The target was an ankyrin repeat domain-containing protein from Hyphomicrobiales.

Target sequence: MSAKAAPSARTGDSAGTARLNADLLQAAYLGDLPSVARAIDEGADIDCVHEQTGLSPLHIAVGTNNLALTKFFIDAGALIGPDRSGRWPTVIAAECRADENLCDYIVEEEAKLLHVK

Starting binder: ELVEAFKKLIRALKEGNPEKIEEELEIFKKNMEELEKELKEAEDEGDEEEKANIEKFLDFLRSIIKRFR

This is the structural model for those sequences.
Amino acid sequence: MSAKAAPSARTGDSAGTARLNADLLQAAYLGDLPSVARAIDEGADIDCVHEQTGLSPLHIAVGTNNLALTKFFIDAGALIGPDRSGRWPTVIAAECRADENLCDYIVEEEAKLLHVK
Amino acid sequence: ELVEAFKKLIRALKEGNPEKIEEELEIFKKNMEELEKELKEAEDEGDEEEKANIEKFLDFLRSIIKRFR
């Protein structure tokens, strides 16, 4: 015998957040900045991690050579740090042979994190 | 400066030029030694925020060097 009670169980549940995070990760991979922004506005975790790759949205933006998306995530407060395998965004940029402008940008941002002049 | 050395190392990594990589890696290692001194100073002063920041950067630098050894 199961009793049903539905006070506030419909909004903000973990299944809804997981879909928003999946939408964010897919949008980041596709480079679809409007969809990225929409997912974040709707409550997606900007620092969520794609389970299969260990990459956050910021890592995906860097790995897909997308400077504009990379800037968007950093300006929005995304965590700058290593992926699951220990690669920082600068290492990802070098391995993926990203444009020099992206490489320079992410180097500058990582240096700021550490207060290095 | 450390930032410029960092940029040059990343550019050398993209090019795949072993001689250039060795040159920039040596400069990078000298910057690591300087950061290790700054870490010791932060430990002596008890500045836990600065210590943590320097440790994160050192971990990052070690991960880069590991990929070229």

The site lay at the target's C-terminal end, along helices spanning Thr90 to Leu114 and adjoining loops bearing Trp88, Arg97 and Val116. The 69-residue helical minibinder began without a reliable pose. All structures and binding outcomes were computed, and none was measured. Each round was compared with the parent, the best design up to that point. Positions above 69 always refer to the target.

## Round 1

I10K + F60N was a predicted gain for binding and became the parent. A defined pose emerged, with Lys10 in binder helix 1 forming salt bridges to the target's Glu100 and Asp104. Asn60, in helix 3, hydrogen-bonded to Thr90 and packed against Thr90 and Val91. Both polar side chains found partners, so neither could be credited alone.

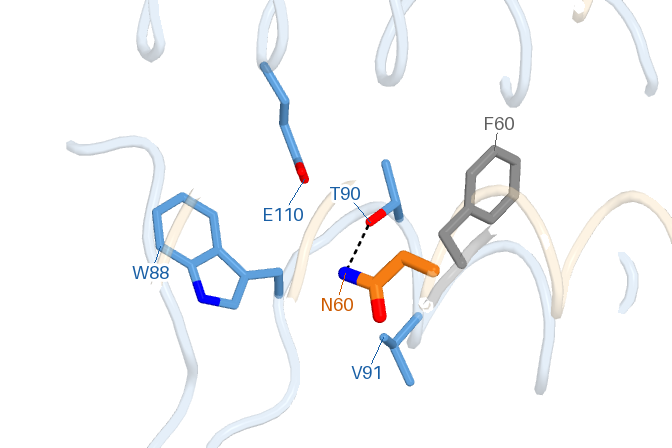
F60N near Trp88, Thr90, Val91 and Glu110, with the old binder laid onto the new pose (old side chain gray, new orange, target residues blue). Throughout, dashed lines are the polar contacts of just the one model drawn; some don't hold up in repeat predictions, and the text doesn't count them.

## Round 2

With K10L + I64V introduced, predicted affinity fell. The pose became uncertain, and the parent was kept. Leucine could not reproduce the salt bridges of Lys10, while valine shortened a side chain that had rested on the target's Thr90 and Ala94. Either might have been responsible.

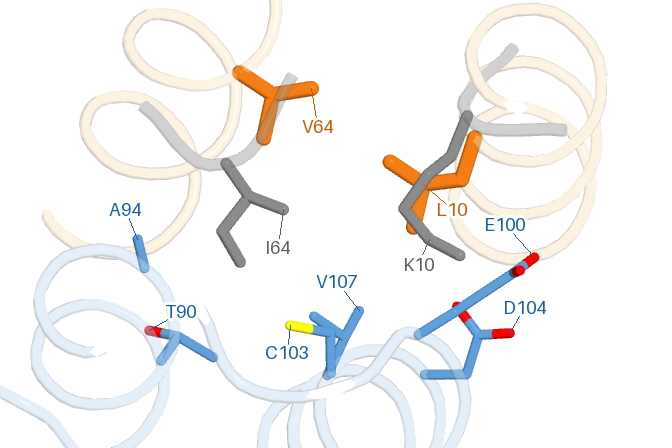
K10L + I64V laid onto the parent's pose, near Thr90, Ala94, Glu100 and Asp104.

## Round 3

After M32I + N53K + I54L, modelled binding moved sharply downward, and no reliable pose remained. In the parent, Asn53 had touched the target's Trp88 and Ile54 had touched Val116, whereas Met32 in helix 2 had no persistent partner. Added charge or altered branching may have disturbed this end of the interface.

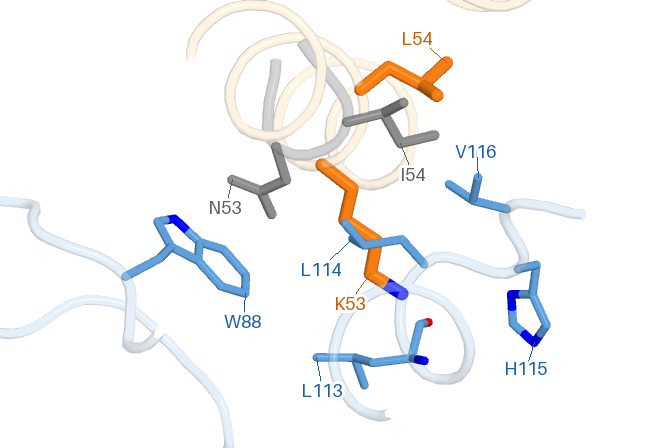
N53K and I54L laid onto the parent's pose, near Trp88, Leu114 and Val116.

## Round 4

The binder with V3I + K10L was predicted to underperform the parent by a wide margin. Val3 had packed on the target's Val107 and Glu108, but the variant could not be placed with confidence. As in round 2, the loss of the pose coincided with removal of the Lys10 charge.

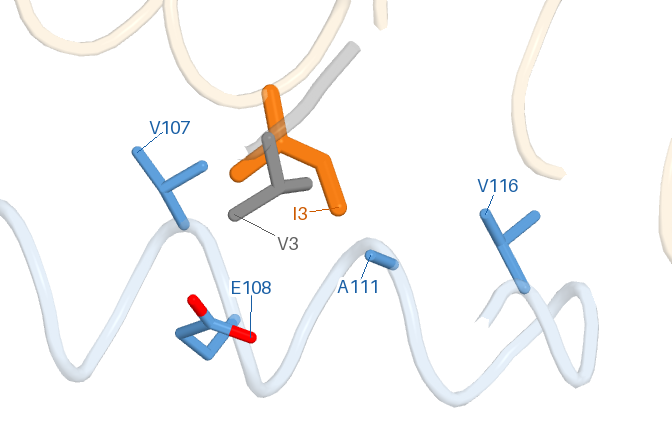
V3I near Val107, Glu108, Ala111 and Val116.

## Round 5

The model indicated that R11K + L13A greatly weakened the interface. The pose was lost, although neither helix 1 residue had consistently touched the target. Contacts therefore offered no explanation, but truncating the leucine may have loosened the binder's own packing.

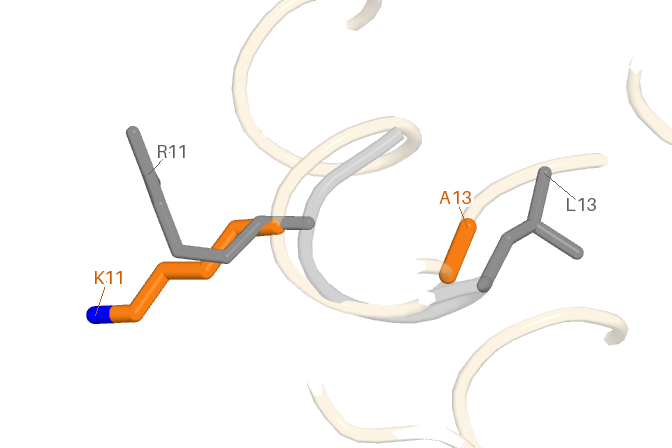
R11K + L13A, with no target residue close enough to be drawn.

## Round 6

K7R + K56R was a predicted loss for binding. Lys7 had lain against the target's Asp104 and formed a salt bridge with Glu108, while Lys56 had packed on Trp88. Arginine preserved both charges, yet the pose became unreliable, perhaps because its broader tip fitted poorly at one or both positions.

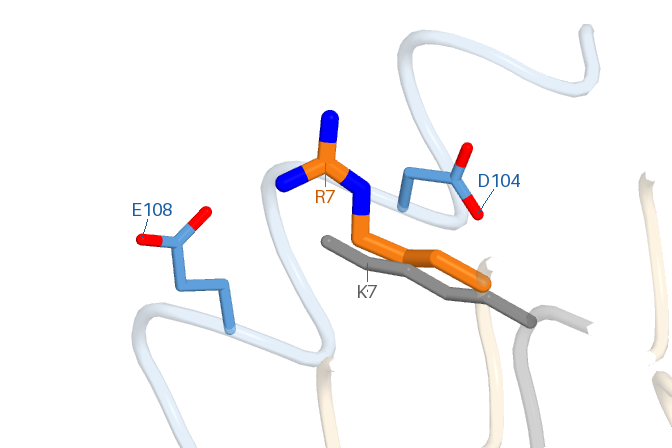
K7R near Asp104 and Glu108.

## Round 7

With I64V introduced alone, predicted affinity rose substantially, and the variant became the parent. Val64 kept the contact with the target's Ala94 but gave up Thr90. Binder Arg67 gained a salt bridge to Glu95, while the Lys10–Glu100 bridge, the Asn60–Thr90 hydrogen bond and Val3–Val107 packing disappeared.

The smaller side chain may have let helix 3 settle differently. The result also implicated K10L in the decline of round 2.

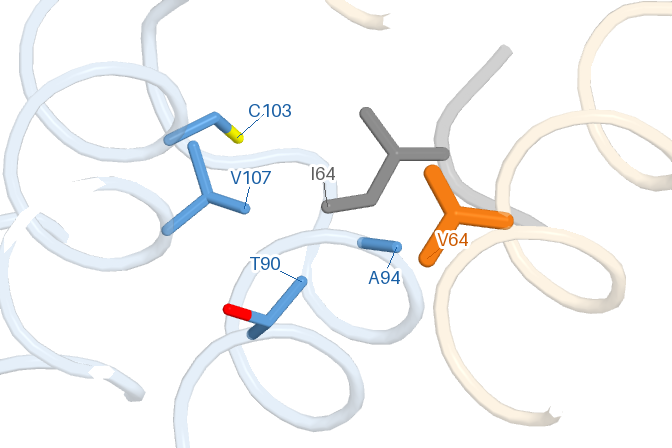
I64V near Thr90, Ala94, Cys103 and Val107.

## Round 8

After V3I + K56I + R67I, modelled binding moved upward, and all three were carried forward. Ile3 added the target's Ala111 to its Glu108 contact, and Ile56 reached Leu114 as well as Trp88. Ile67 still packed on Ala94 and Glu95, without the salt bridge.

Binder Asn53 and Asn60 also gained packing, while Leu2, Ile54 and Phe57 lost contacts. Broader nonpolar coverage plausibly outweighed the losses, although no substitution was isolated.

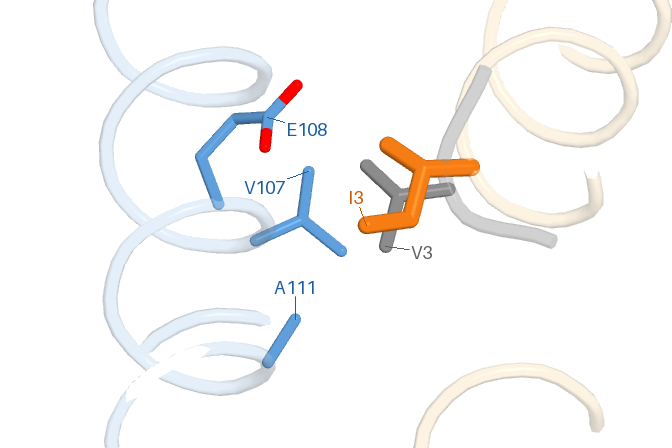
V3I near Val107, Glu108 and Ala111.

## Round 9

The binder with N60S was predicted to underperform the parent. Asn60 had packed on the target's Trp88, Thr90 and Val91 and hydrogen-bonded to Glu110. Serine only grazed Trp88, Val91 and Glu110, apparently too short to fill the space and hold the bond. New packing by binder Ile3 and Phe57 did not compensate.

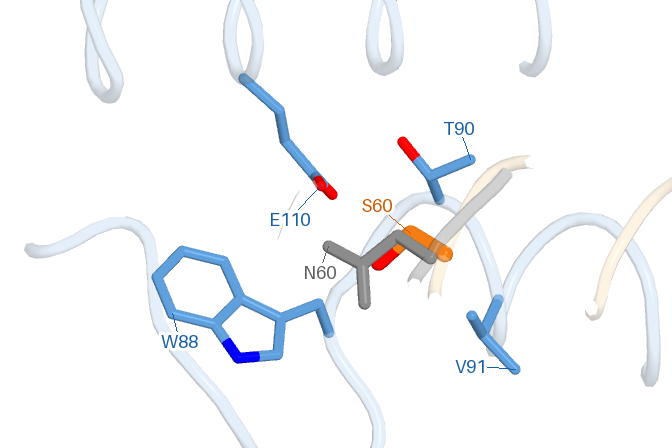
N60S near Trp88, Thr90, Val91 and Glu110.

## Round 10

In the model, F68A strengthened the interface, and it was retained. Phe68, at the end of helix 3, had touched the target's Ala94, whereas alanine made no lasting contact. Binder Phe57 regained its packing on Glu110, suggesting that the bulky ring had hindered seating elsewhere.

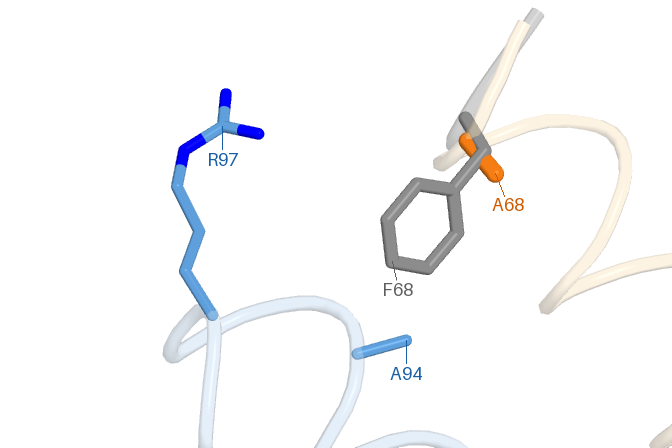
F68A near Ala94 and Arg97.

## Round 11

F6T was a large predicted loss for binding. Threonine still touched the target's Val107, but probably covered it less well than the aromatic ring. The Phe57–Glu110 packing and Asn60–Glu110 hydrogen bond both vanished, and new contacts by binder Lys10 and Ser63 did not offset the change.

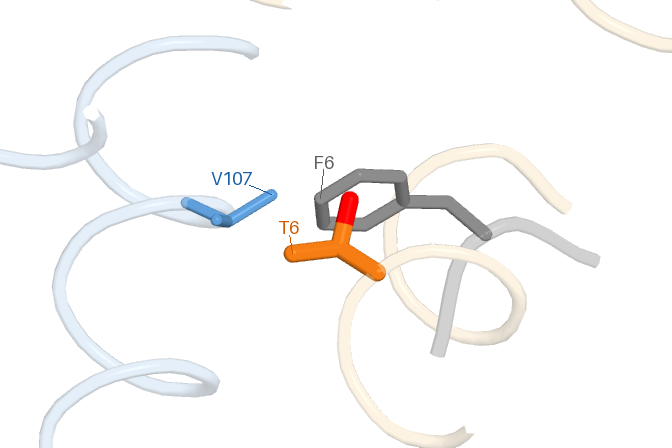
F6T beside Val107.

## Round 12

With L13A introduced, predicted affinity fell steeply. Neither leucine nor alanine consistently contacted the target, so the interface did not explain the result. Leu13 may have supported the binder's fold, and its truncation could also have accounted for round 5.

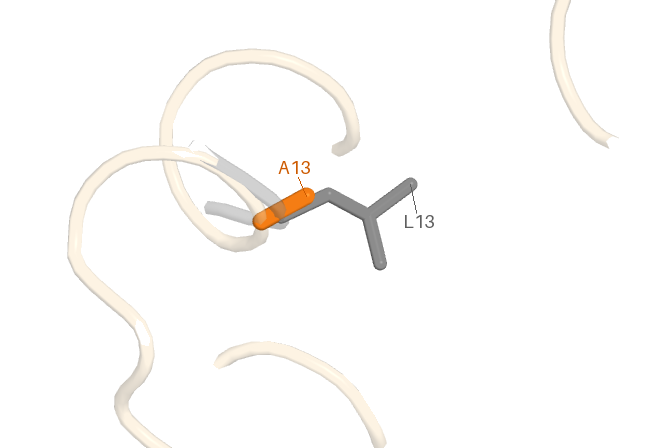
L13A, with no target residue close enough to be drawn.

## Round 13

After K8R + K10L, modelled binding moved upward, giving a new parent. Position 8 stayed clear of the target. Lys10 by then only brushed the target's Cys103 and Asp104, whereas Leu10 packed on Ala94 and Cys103. Binder Phe6, Lys7 and Arg11 gained contacts with Thr90, Val107 and Glu100, respectively, while Ile3, Leu35 and Phe57 lost some packing.

Unlike in rounds 2 and 4, the lysine had no salt bridges left to lose, which may explain why leucine now suited the position. A contribution from K8R could not be excluded.

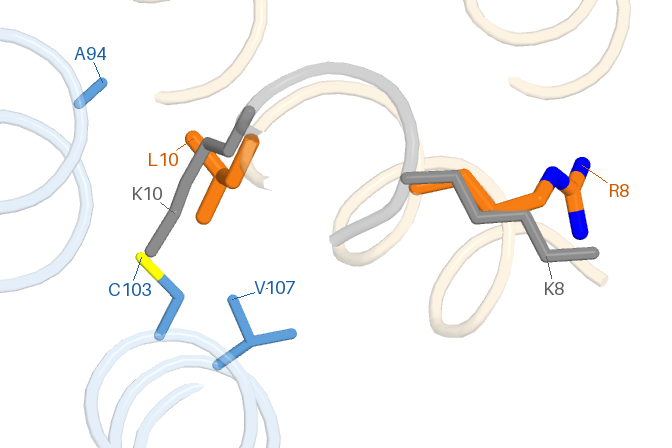
K8R + K10L, with the old binder laid onto the new pose and Ala94, Cys103 and Val107 drawn.

## Round 14

The binder with I3A + I67Y was predicted to fall far short of the parent. Ile3 had packed on the target's Ala111 and Lys117, which alanine scarcely reached. Tyr67 kept Glu95 and gained a backbone hydrogen bond with Arg97, but lost Ala94. Reduced nonpolar packing at either position could have caused the decline.

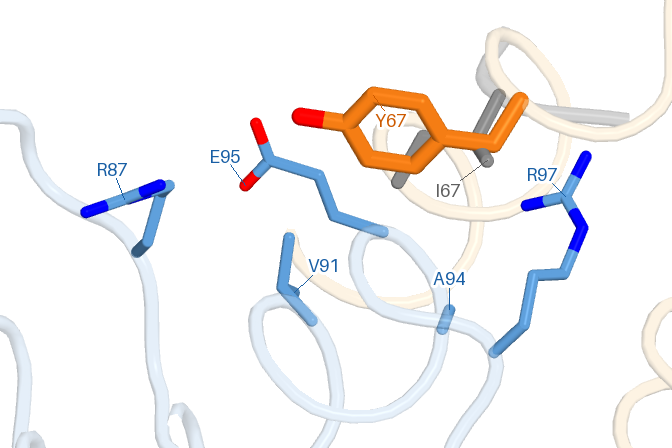
I67Y near Val91, Ala94, Glu95 and Arg97.

## Round 15

In the model, N31D left binding essentially unchanged, and it was not adopted. This helix 2 position had no regular target contact with either side chain. A new hydrogen bond from binder Asn53 to the backbone of the target's Leu114 brought no evident benefit.

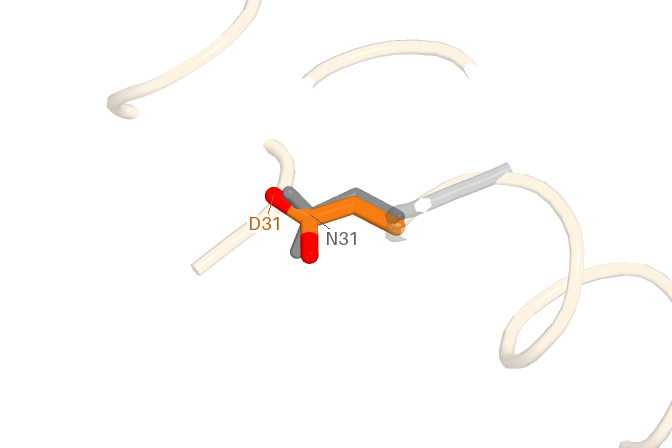
N31D, with no target residue close enough to be drawn.

## Round 16

L58I was a predicted loss for binding. Neither residue maintained contact with the target, leaving the cause unclear. Isoleucine branches closer to the backbone and may have suited helix 3 or the binder's core less well.

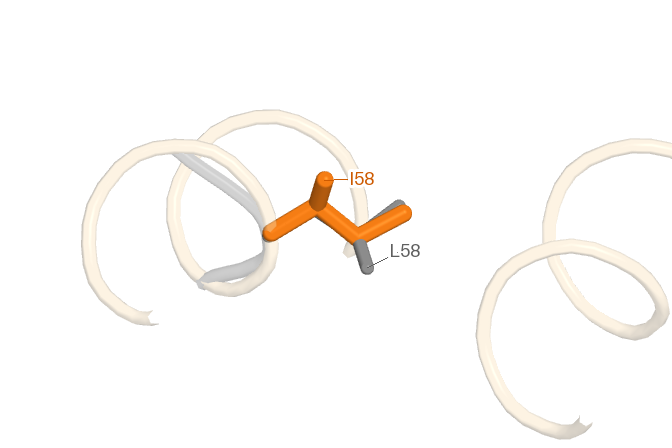
L58I, with no target residue close enough to be drawn.

## The best design and the target's preferences

The design from round 13 was best overall, with a confidently modelled interface and far better predicted binding than the start. Its net changes were V3I + K8R + I10L + K56I + F60N + I64V + R67I + F68A.

Final binder: ELIEAFKRLLRALKEGNPEKIEEELEIFKKNMEELEKELKEAEDEGDEEEKANIEIFLDNLRSVIKIAR

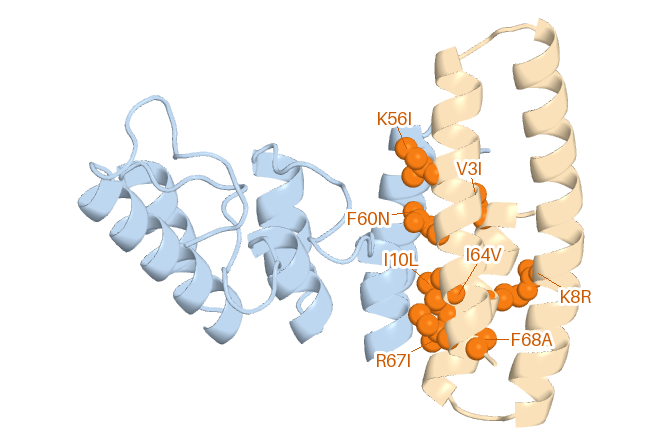
The final complex, with the target pale blue, the binder pale orange and side chains differing from the start as orange spheres.

The predictions favored a largely nonpolar face built from binder helices 1 and 3. On helix 1, Ile3 covered the target's Ala111, aromatic Phe6 covered Thr90 and Val107, and Leu10 met Ala94 and Cys103. On helix 3, Ile56 and Phe57 lay against Leu114, with Ile56 also reaching Trp88, while compact Val64 and Ile67 packed on Ala94.

Polar side chains complemented the target's acidic residues. Asn60 hydrogen-bonded to Glu110, and Lys7, Arg11 and Lys14 formed salt bridges with Glu108, Glu100 and Asp99, respectively. Position 10 appeared to need lysine while its salt bridges held, and accepted leucine once they had gone.

The predictions disfavored shrinking binder Phe6, Leu13 or Asn60, changing Leu58 to isoleucine, and keeping the bulkier Ile64 or Phe68. Paired arginines at 7 and 56, and alanine at 3 with tyrosine at 67, were also combinations to avoid.